User: How can a nanobody grip a site where an exposed strand, small hydrophobic side chains and charges of both signs lie close together? The target is a ribosomal protein L7ae family protein from Bacillota.

Target sequence: MPLSEIKETKNRTVGTKQTLKALQKGKAIKVFIALDAEKRVTDPVVALCKEKNVPVETVDTMAELGKSCGIAVGCACAAIIDPGKEV

Starting nanobody: DVQLVESGGGLVQPGGSLRLSCAASGFTFSLKTMGWFRQAPGKEREFIGAILIAIDVTYYAVSEKGRFTISRDNSKNTLYLQMNSLRPEDTAVYYCAAKKTRGAGEHGSSYFDYWGQGTLVTVSS

Predicted structure:
């Protein structure tokens, strides 16, 4: 289950700003995008994933993604980061 | 039941163009990742490209850059492959494929769960 993958790890980013930073640093290994988020918010993330060859997974809502990341609010995007690069 | 049915294959001269179609049923088309593969005689199945339909993101194999275009029509649950400037080495059986998951960016054939029976494209003088 894709959302269990991010729920079960502490090695993650939550939110657009952190996710973009992780992508730029080459640390993101999978990114999640909520379909009810505004495209102007998610389009830069998707573009960078394509450029960096990072897999993308979609989820129905920001509320669902936020819950899977253990936060009380919705989030538009999140990423799993590579723990081996910084260990 | 998931069904993927390719059509539009045939004989075409070098330099020609062909559009393949893949009619899909049995899943929510607008949420799927779908792709095209091909297999020439005696060779491994080769990734051509894929689309994650919900966010309109396409990926192409580096070797096919610029000649092939993936598109779709959500109202017809149909995926397309437009092939231009065809060469004899493009001769192959072309397959439509879909993932069970809603992810893109992993392109090996083992990441795709549903497959059509293929349509033959022959590029010859």

Model: It has to replace the water around polar groups with suitable partners while fitting against the nonpolar ones. Every structure and outcome here is computed, with no measurement behind it. Numbering runs sequentially along each chain, not by an antibody scheme. Each variant is compared with the parent sequence, the best design so far.

User: What does p.Arg102Ser do in the binder's CDR3?

Model: It ranks worse. Arg102 forms a salt bridge with target Asp60 and hydrogen-bonds to target Thr58, including backbone to backbone. Serine lacks the charge and reach for that bridge, though this variant cannot be placed reliably.

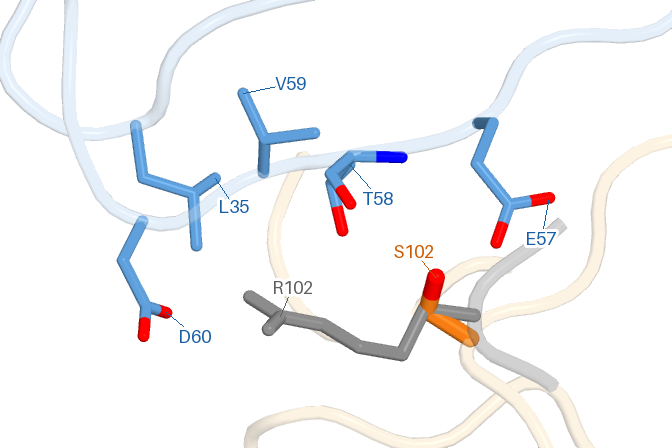
Binder p.Arg102Ser overlaid on the parent's pose near target Thr58 and Asp60, with the old side chain gray, the new orange and target residues blue. In every panel, a dashed line is a polar contact in that particular model; a bond that most other predictions lack is treated as absent in the text.

User: And p.Arg102Lys?

Model: This variant ranks far worse. Its position on the target is uncertain, but the result suggests that positive charge alone cannot stand in for arginine.

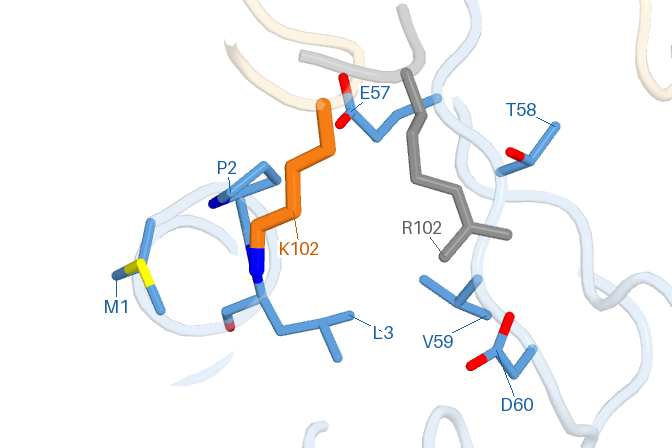
Binder p.Arg102Lys overlaid on the parent's pose near target Thr58 and Asp60.

User: What about p.Glu106Asn, further along CDR3?

Model: It ranks far worse. Glu106 rests against target Pro55, while the shorter, neutral asparagine yields no dependable model of the complex. That modest contact hardly explains so large a drop.

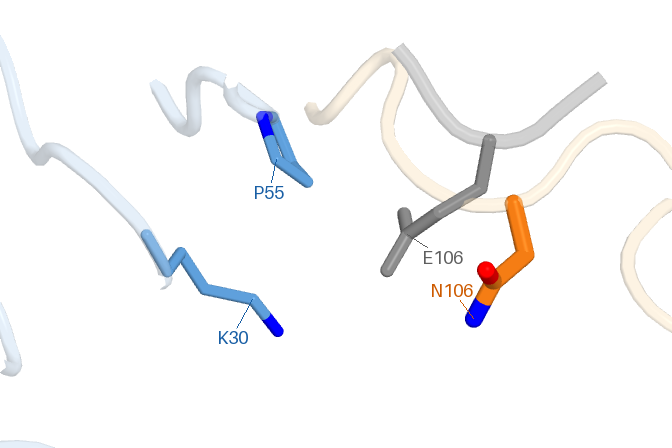
Binder p.Glu106Asn with target Lys30 and Pro55.

User: How does p.Val57Leu fare in CDR2?

Model: It ranks better and becomes the parent sequence. Valine meets target Val46, whereas leucine also reaches target Lys50 and Val56. The longer side chain probably fills the space between helix and strand more fully. Binder Glu106 meanwhile loses its packing against target Pro55.

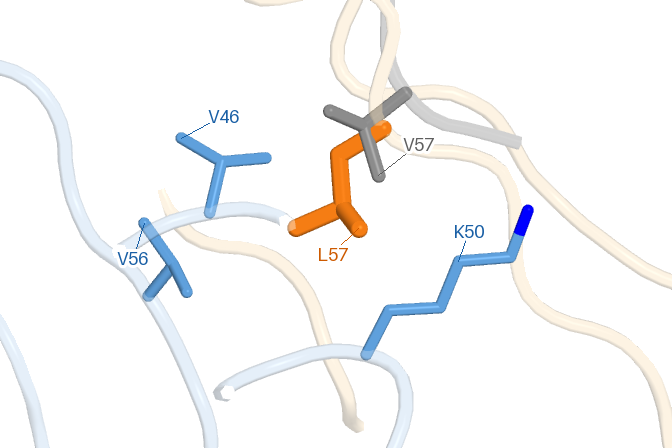
Binder p.Val57Leu with target Val46, Lys50 and Val56.

User: With Leu57 in place, what does p.Arg102Ser do?

Model: Here it ranks far worse. Serine hydrogen-bonds to target Glu57 and the backbone of target Thr58, but the salt bridge and backbone pairing are gone. Binder Glu106 also comes near target Glu57, where like charges may repel.

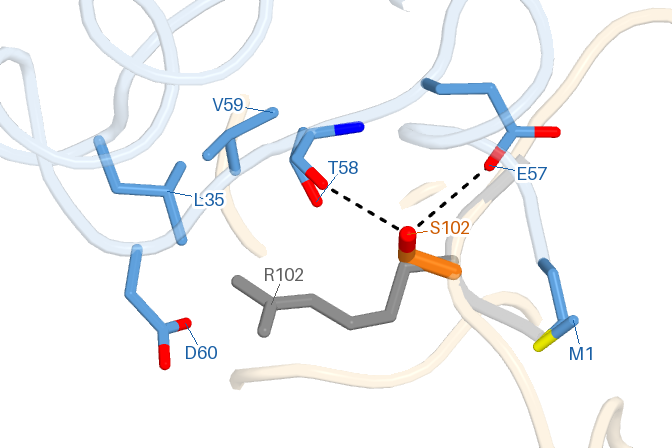
Binder p.Arg102Ser with target Glu57, Thr58 and Asp60.

User: What about p.Thr58Glu in the binder's CDR2?

Model: The ranking is about the same, so the parent sequence stays. Threonine hydrogen-bonds to target Lys50, while glutamate only grazes it. An opposite charge nearby does not guarantee a salt bridge.

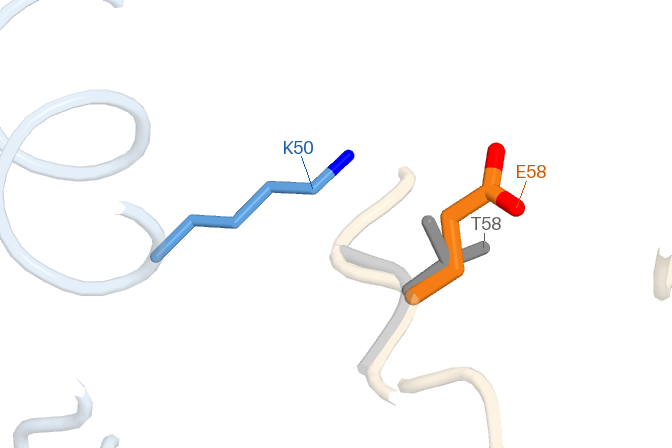
Binder p.Thr58Glu with target Lys50.

User: And p.Ile55Val, in the same loop?

Model: It ranks about level and is not kept. Valine preserves isoleucine's contacts with target Val46 and Thr58, and binder Leu52 gains one with target Val56. The smaller branched side chain seems sufficient.

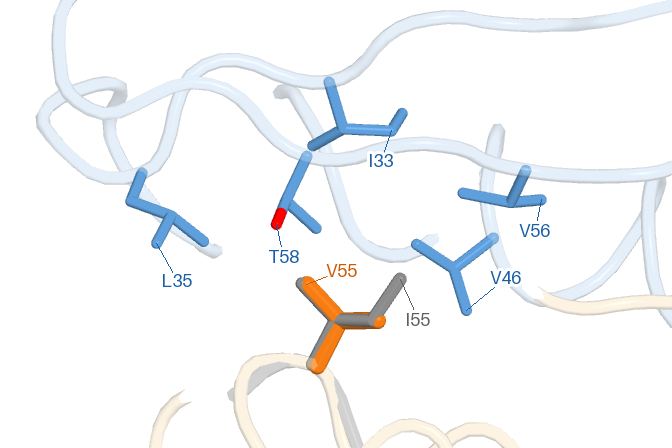
Binder p.Ile55Val with target Val46, Val56 and Thr58.

User: What happens with p.Ile55Trp?

Model: Tryptophan ranks far worse, and no trustworthy arrangement emerges. Since isoleucine and valine both fit against target Val46 and Thr58, the indole ring is plausibly too bulky.

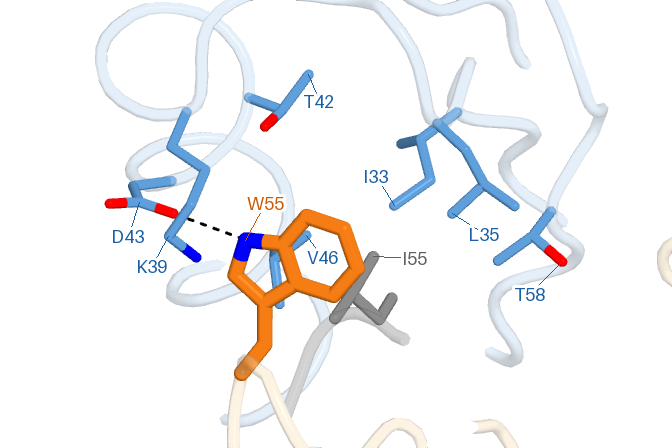
Binder p.Ile55Trp with target Leu35, Val46 and Thr58.

User: How about p.Glu106Tyr in CDR3?

Model: It ranks worse. Where glutamate only skims target Pro55, tyrosine lies against it and hydrogen-bonds to target Asn53. Binder Tyr59 gains hydrogen bonds to the target backbone at Val54 and Val56, and binder Leu52 shifts from target Thr58 to Val56. However, binder Ala104 loses its backbone pairing with target Val56, which may outweigh those gains.

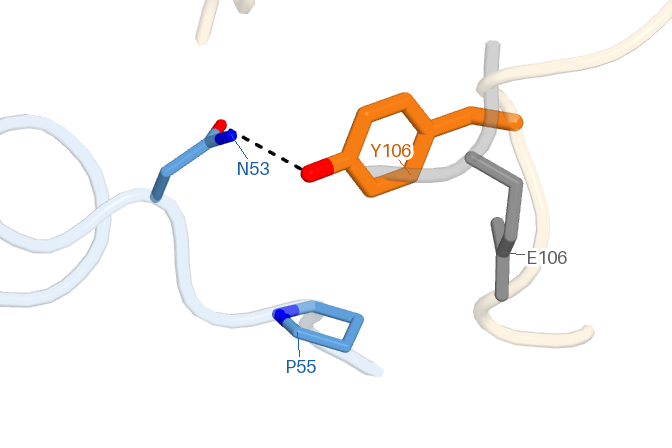
Binder p.Glu106Tyr with target Asn53 and Pro55.

User: Where does p.Arg102Gln land?

Model: It ranks worse than the parent sequence. Glutamine retains the hydrogen bonds to target Thr58, backbone pairing included, but forms no salt bridge with target Asp60. That suggests the charge itself contributes.

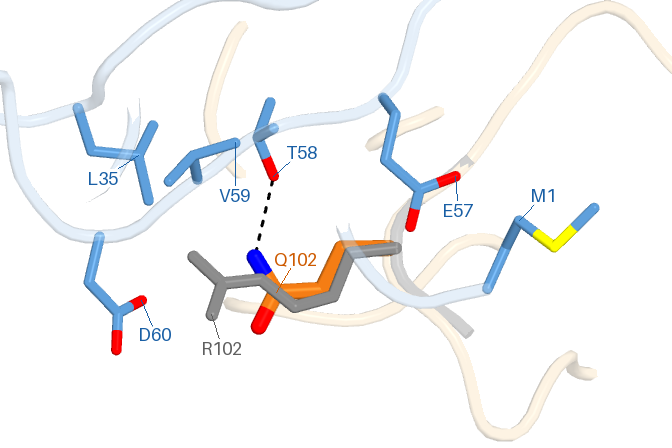
Binder p.Arg102Gln with target Thr58 and Asp60.

User: And p.Arg102Lys on this parent sequence?

Model: Lysine ranks far worse. It keeps the salt bridge with target Asp60 but loses the hydrogen bonds to target Thr58. Set beside glutamine, this suggests that holding the strand matters even more than pairing the charge.

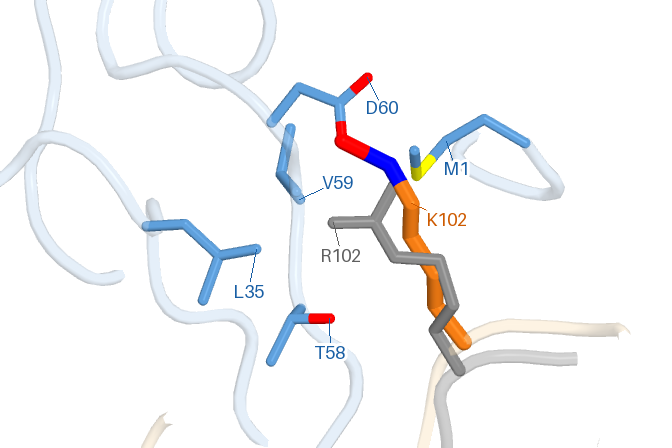
Binder p.Arg102Lys with target Thr58 and Asp60.

User: What does p.Leu31Pro do in CDR1?

Model: It ranks far worse, with no reliable placement. Leucine only brushes target Leu35, so lost contact explains little. Proline's ring restricts the backbone and may distort the loop.

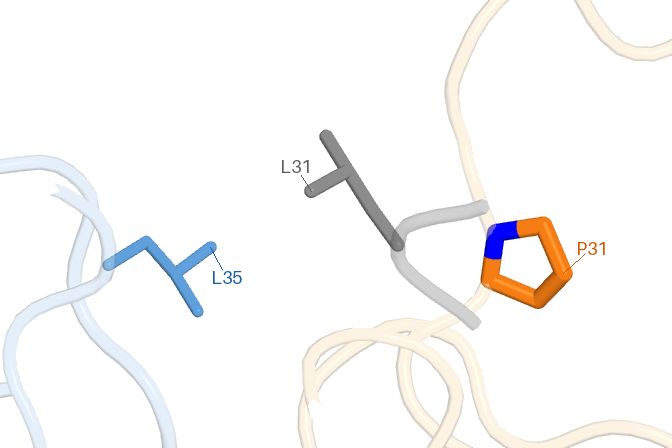
Binder p.Leu31Pro overlaid on the parent's pose near target Leu35.

User: What about p.Gly103Tyr in CDR3?

Model: This replacement ranks worse. Glycine makes scant contact with target Val56 and Glu57, while tyrosine spreads over target Lys30, Pro55 and Glu57. The added contacts do not explain the decline.

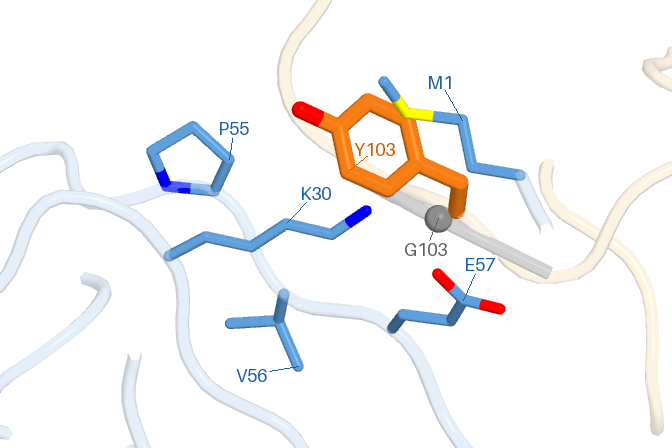
Binder p.Gly103Tyr with target Lys30, Pro55 and Glu57.

User: How does p.Arg102His compare?

Model: It ranks far worse. A hydrogen bond from its backbone to target Thr58 is present, but the backbone-to-backbone pairing and the bridge to target Asp60 disappear. Histidine, shorter and mostly neutral, apparently fills neither of arginine's roles.

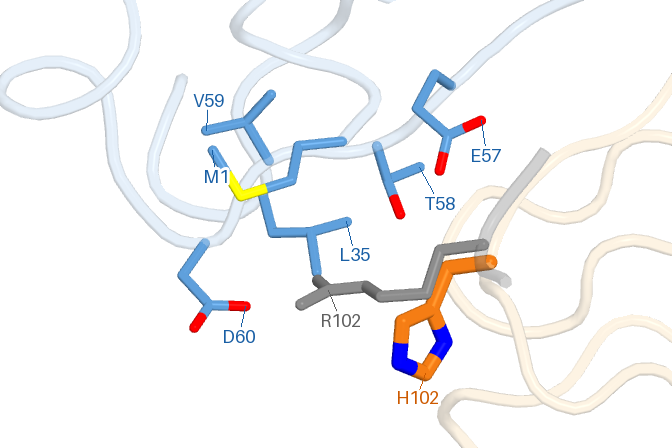
Binder p.Arg102His with target Thr58 and Asp60.

User: And p.Ala104Tyr, also in CDR3?

Model: That variant ranks far worse. Alanine pairs its backbone with target Val56, whereas with tyrosine the complex is too uncertain to interpret. A large ring may not fit so near the strand.

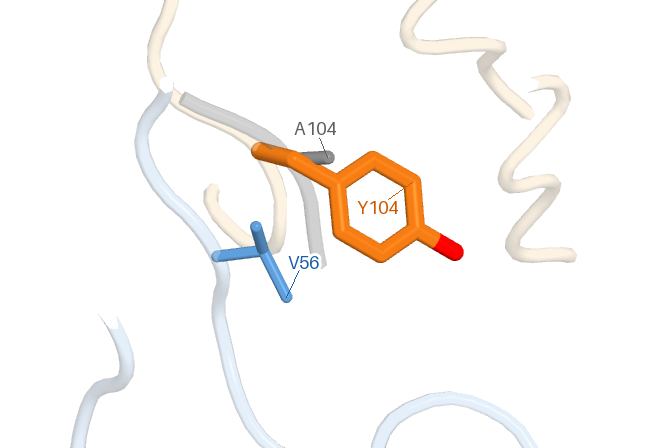
Binder p.Ala104Tyr with target Val56.

User: What happens with p.Gly103Val?

Model: It ranks far better and joins Leu57 in the parent sequence. Valine settles against target Lys30 and Glu57, where glycine offers almost nothing. Its branched side chain also favors an extended backbone, which may steady the neighboring strand pairing. Given tyrosine's result, compact shape seems more useful than sheer coverage.

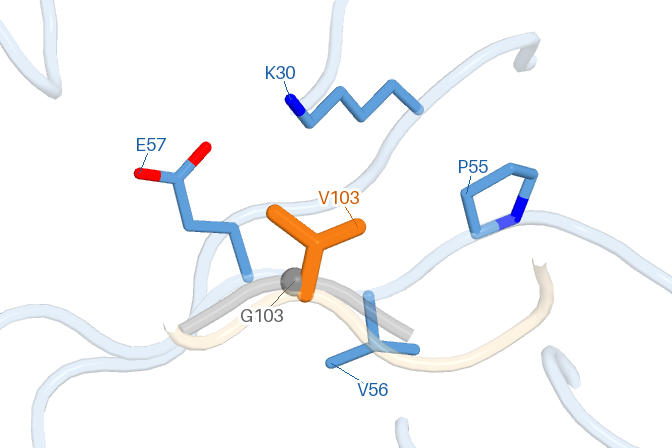
Binder p.Gly103Val with target Lys30 and Glu57.

User: What about p.Thr58Pro in the binder's CDR2?

Model: Proline ranks far worse. Threonine's backbone hydrogen-bonds to target Lys50, and proline keeps only a glancing contact. Because glutamate is tolerated here with similarly little contact, backbone strain is the likelier cause.

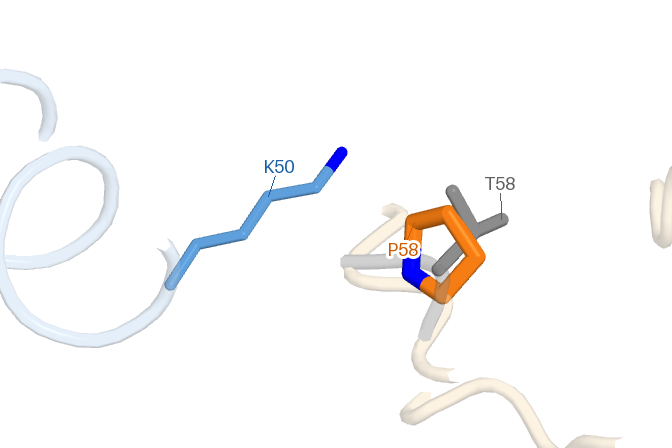
Binder p.Thr58Pro with target Lys50.

User: How does p.Ala104Ile fare?

Model: It ranks better and is carried forward. Isoleucine keeps the backbone pairing with target Val56 and adds side-chain packing against it, apparently fitting where tyrosine does not. Binder Leu52 also meets target Val56, while binder Tyr59 leans on target Lys50 and hydrogen-bonds to the backbone of target Cys49. Binder Thr58 loses its backbone hydrogen bond to target Lys50.

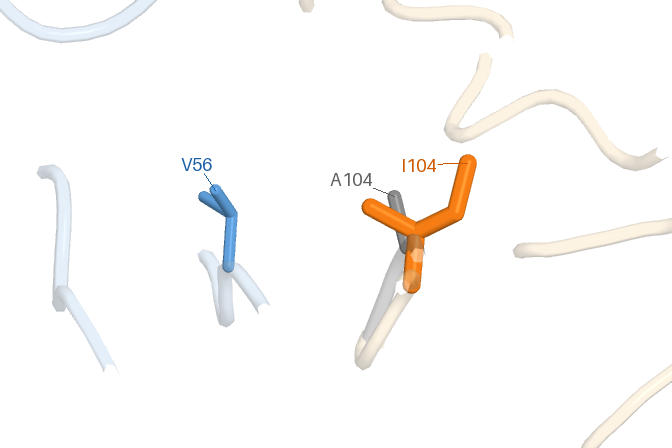
Binder p.Ala104Ile with target Val56.

User: Which design is best overall?

Model: The one combining p.Val57Leu, p.Gly103Val and p.Ala104Ile. It ranks far better than the start, and its interface is predicted with confidence.

Final nanobody: DVQLVESGGGLVQPGGSLRLSCAASGFTFSLKTMGWFRQAPGKEREFIGAILIAIDLTYYAVSEKGRFTISRDNSKNTLYLQMNSLRPEDTAVYYCAAKKTRVIGEHGSSYFDYWGQGTLVTVSS

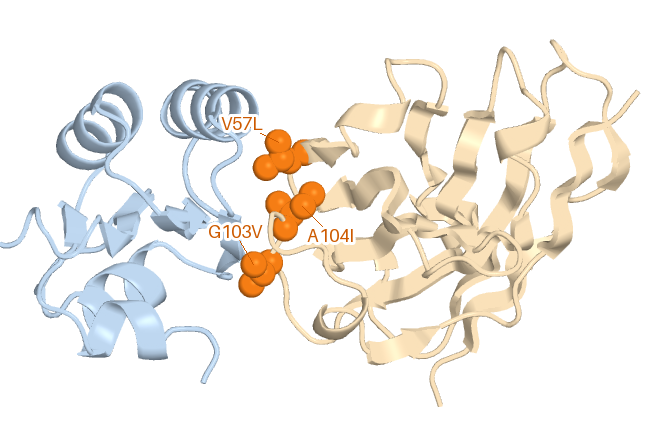
The final complex, with the target pale blue, the binder pale orange and side chains that differ from the start as orange spheres.

User: So what does this target want from a binder?

Model: The predictions favor a CDR3 that pairs with the target's strand, through the backbones of binder residues 102 and 104 opposite target Thr58 and Val56. At 102 they favor arginine, the only residue tried that both keeps this pairing and bridges to target Asp60. Beside it they favor branched hydrophobic side chains, valine at 103 and isoleucine at 104.

In CDR2, binder Leu52, Ala54, Ile55 and Leu57 cover the patch formed by target Leu35, Val46, Lys50, Val56 and Thr58. Leucine outranks valine at binder position 57, while isoleucine or valine serves at 55. Binder Thr58 hydrogen-bonds to target Lys50, and binder Tyr59 to the target backbone at Cys49 and Val54.

The predictions disfavor large aromatic rings at binder positions 55, 103, 104 and 106, asparagine at 106, and proline at 31 or 58. Extra contacts are not expected to improve binding when they cost the backbone pairing.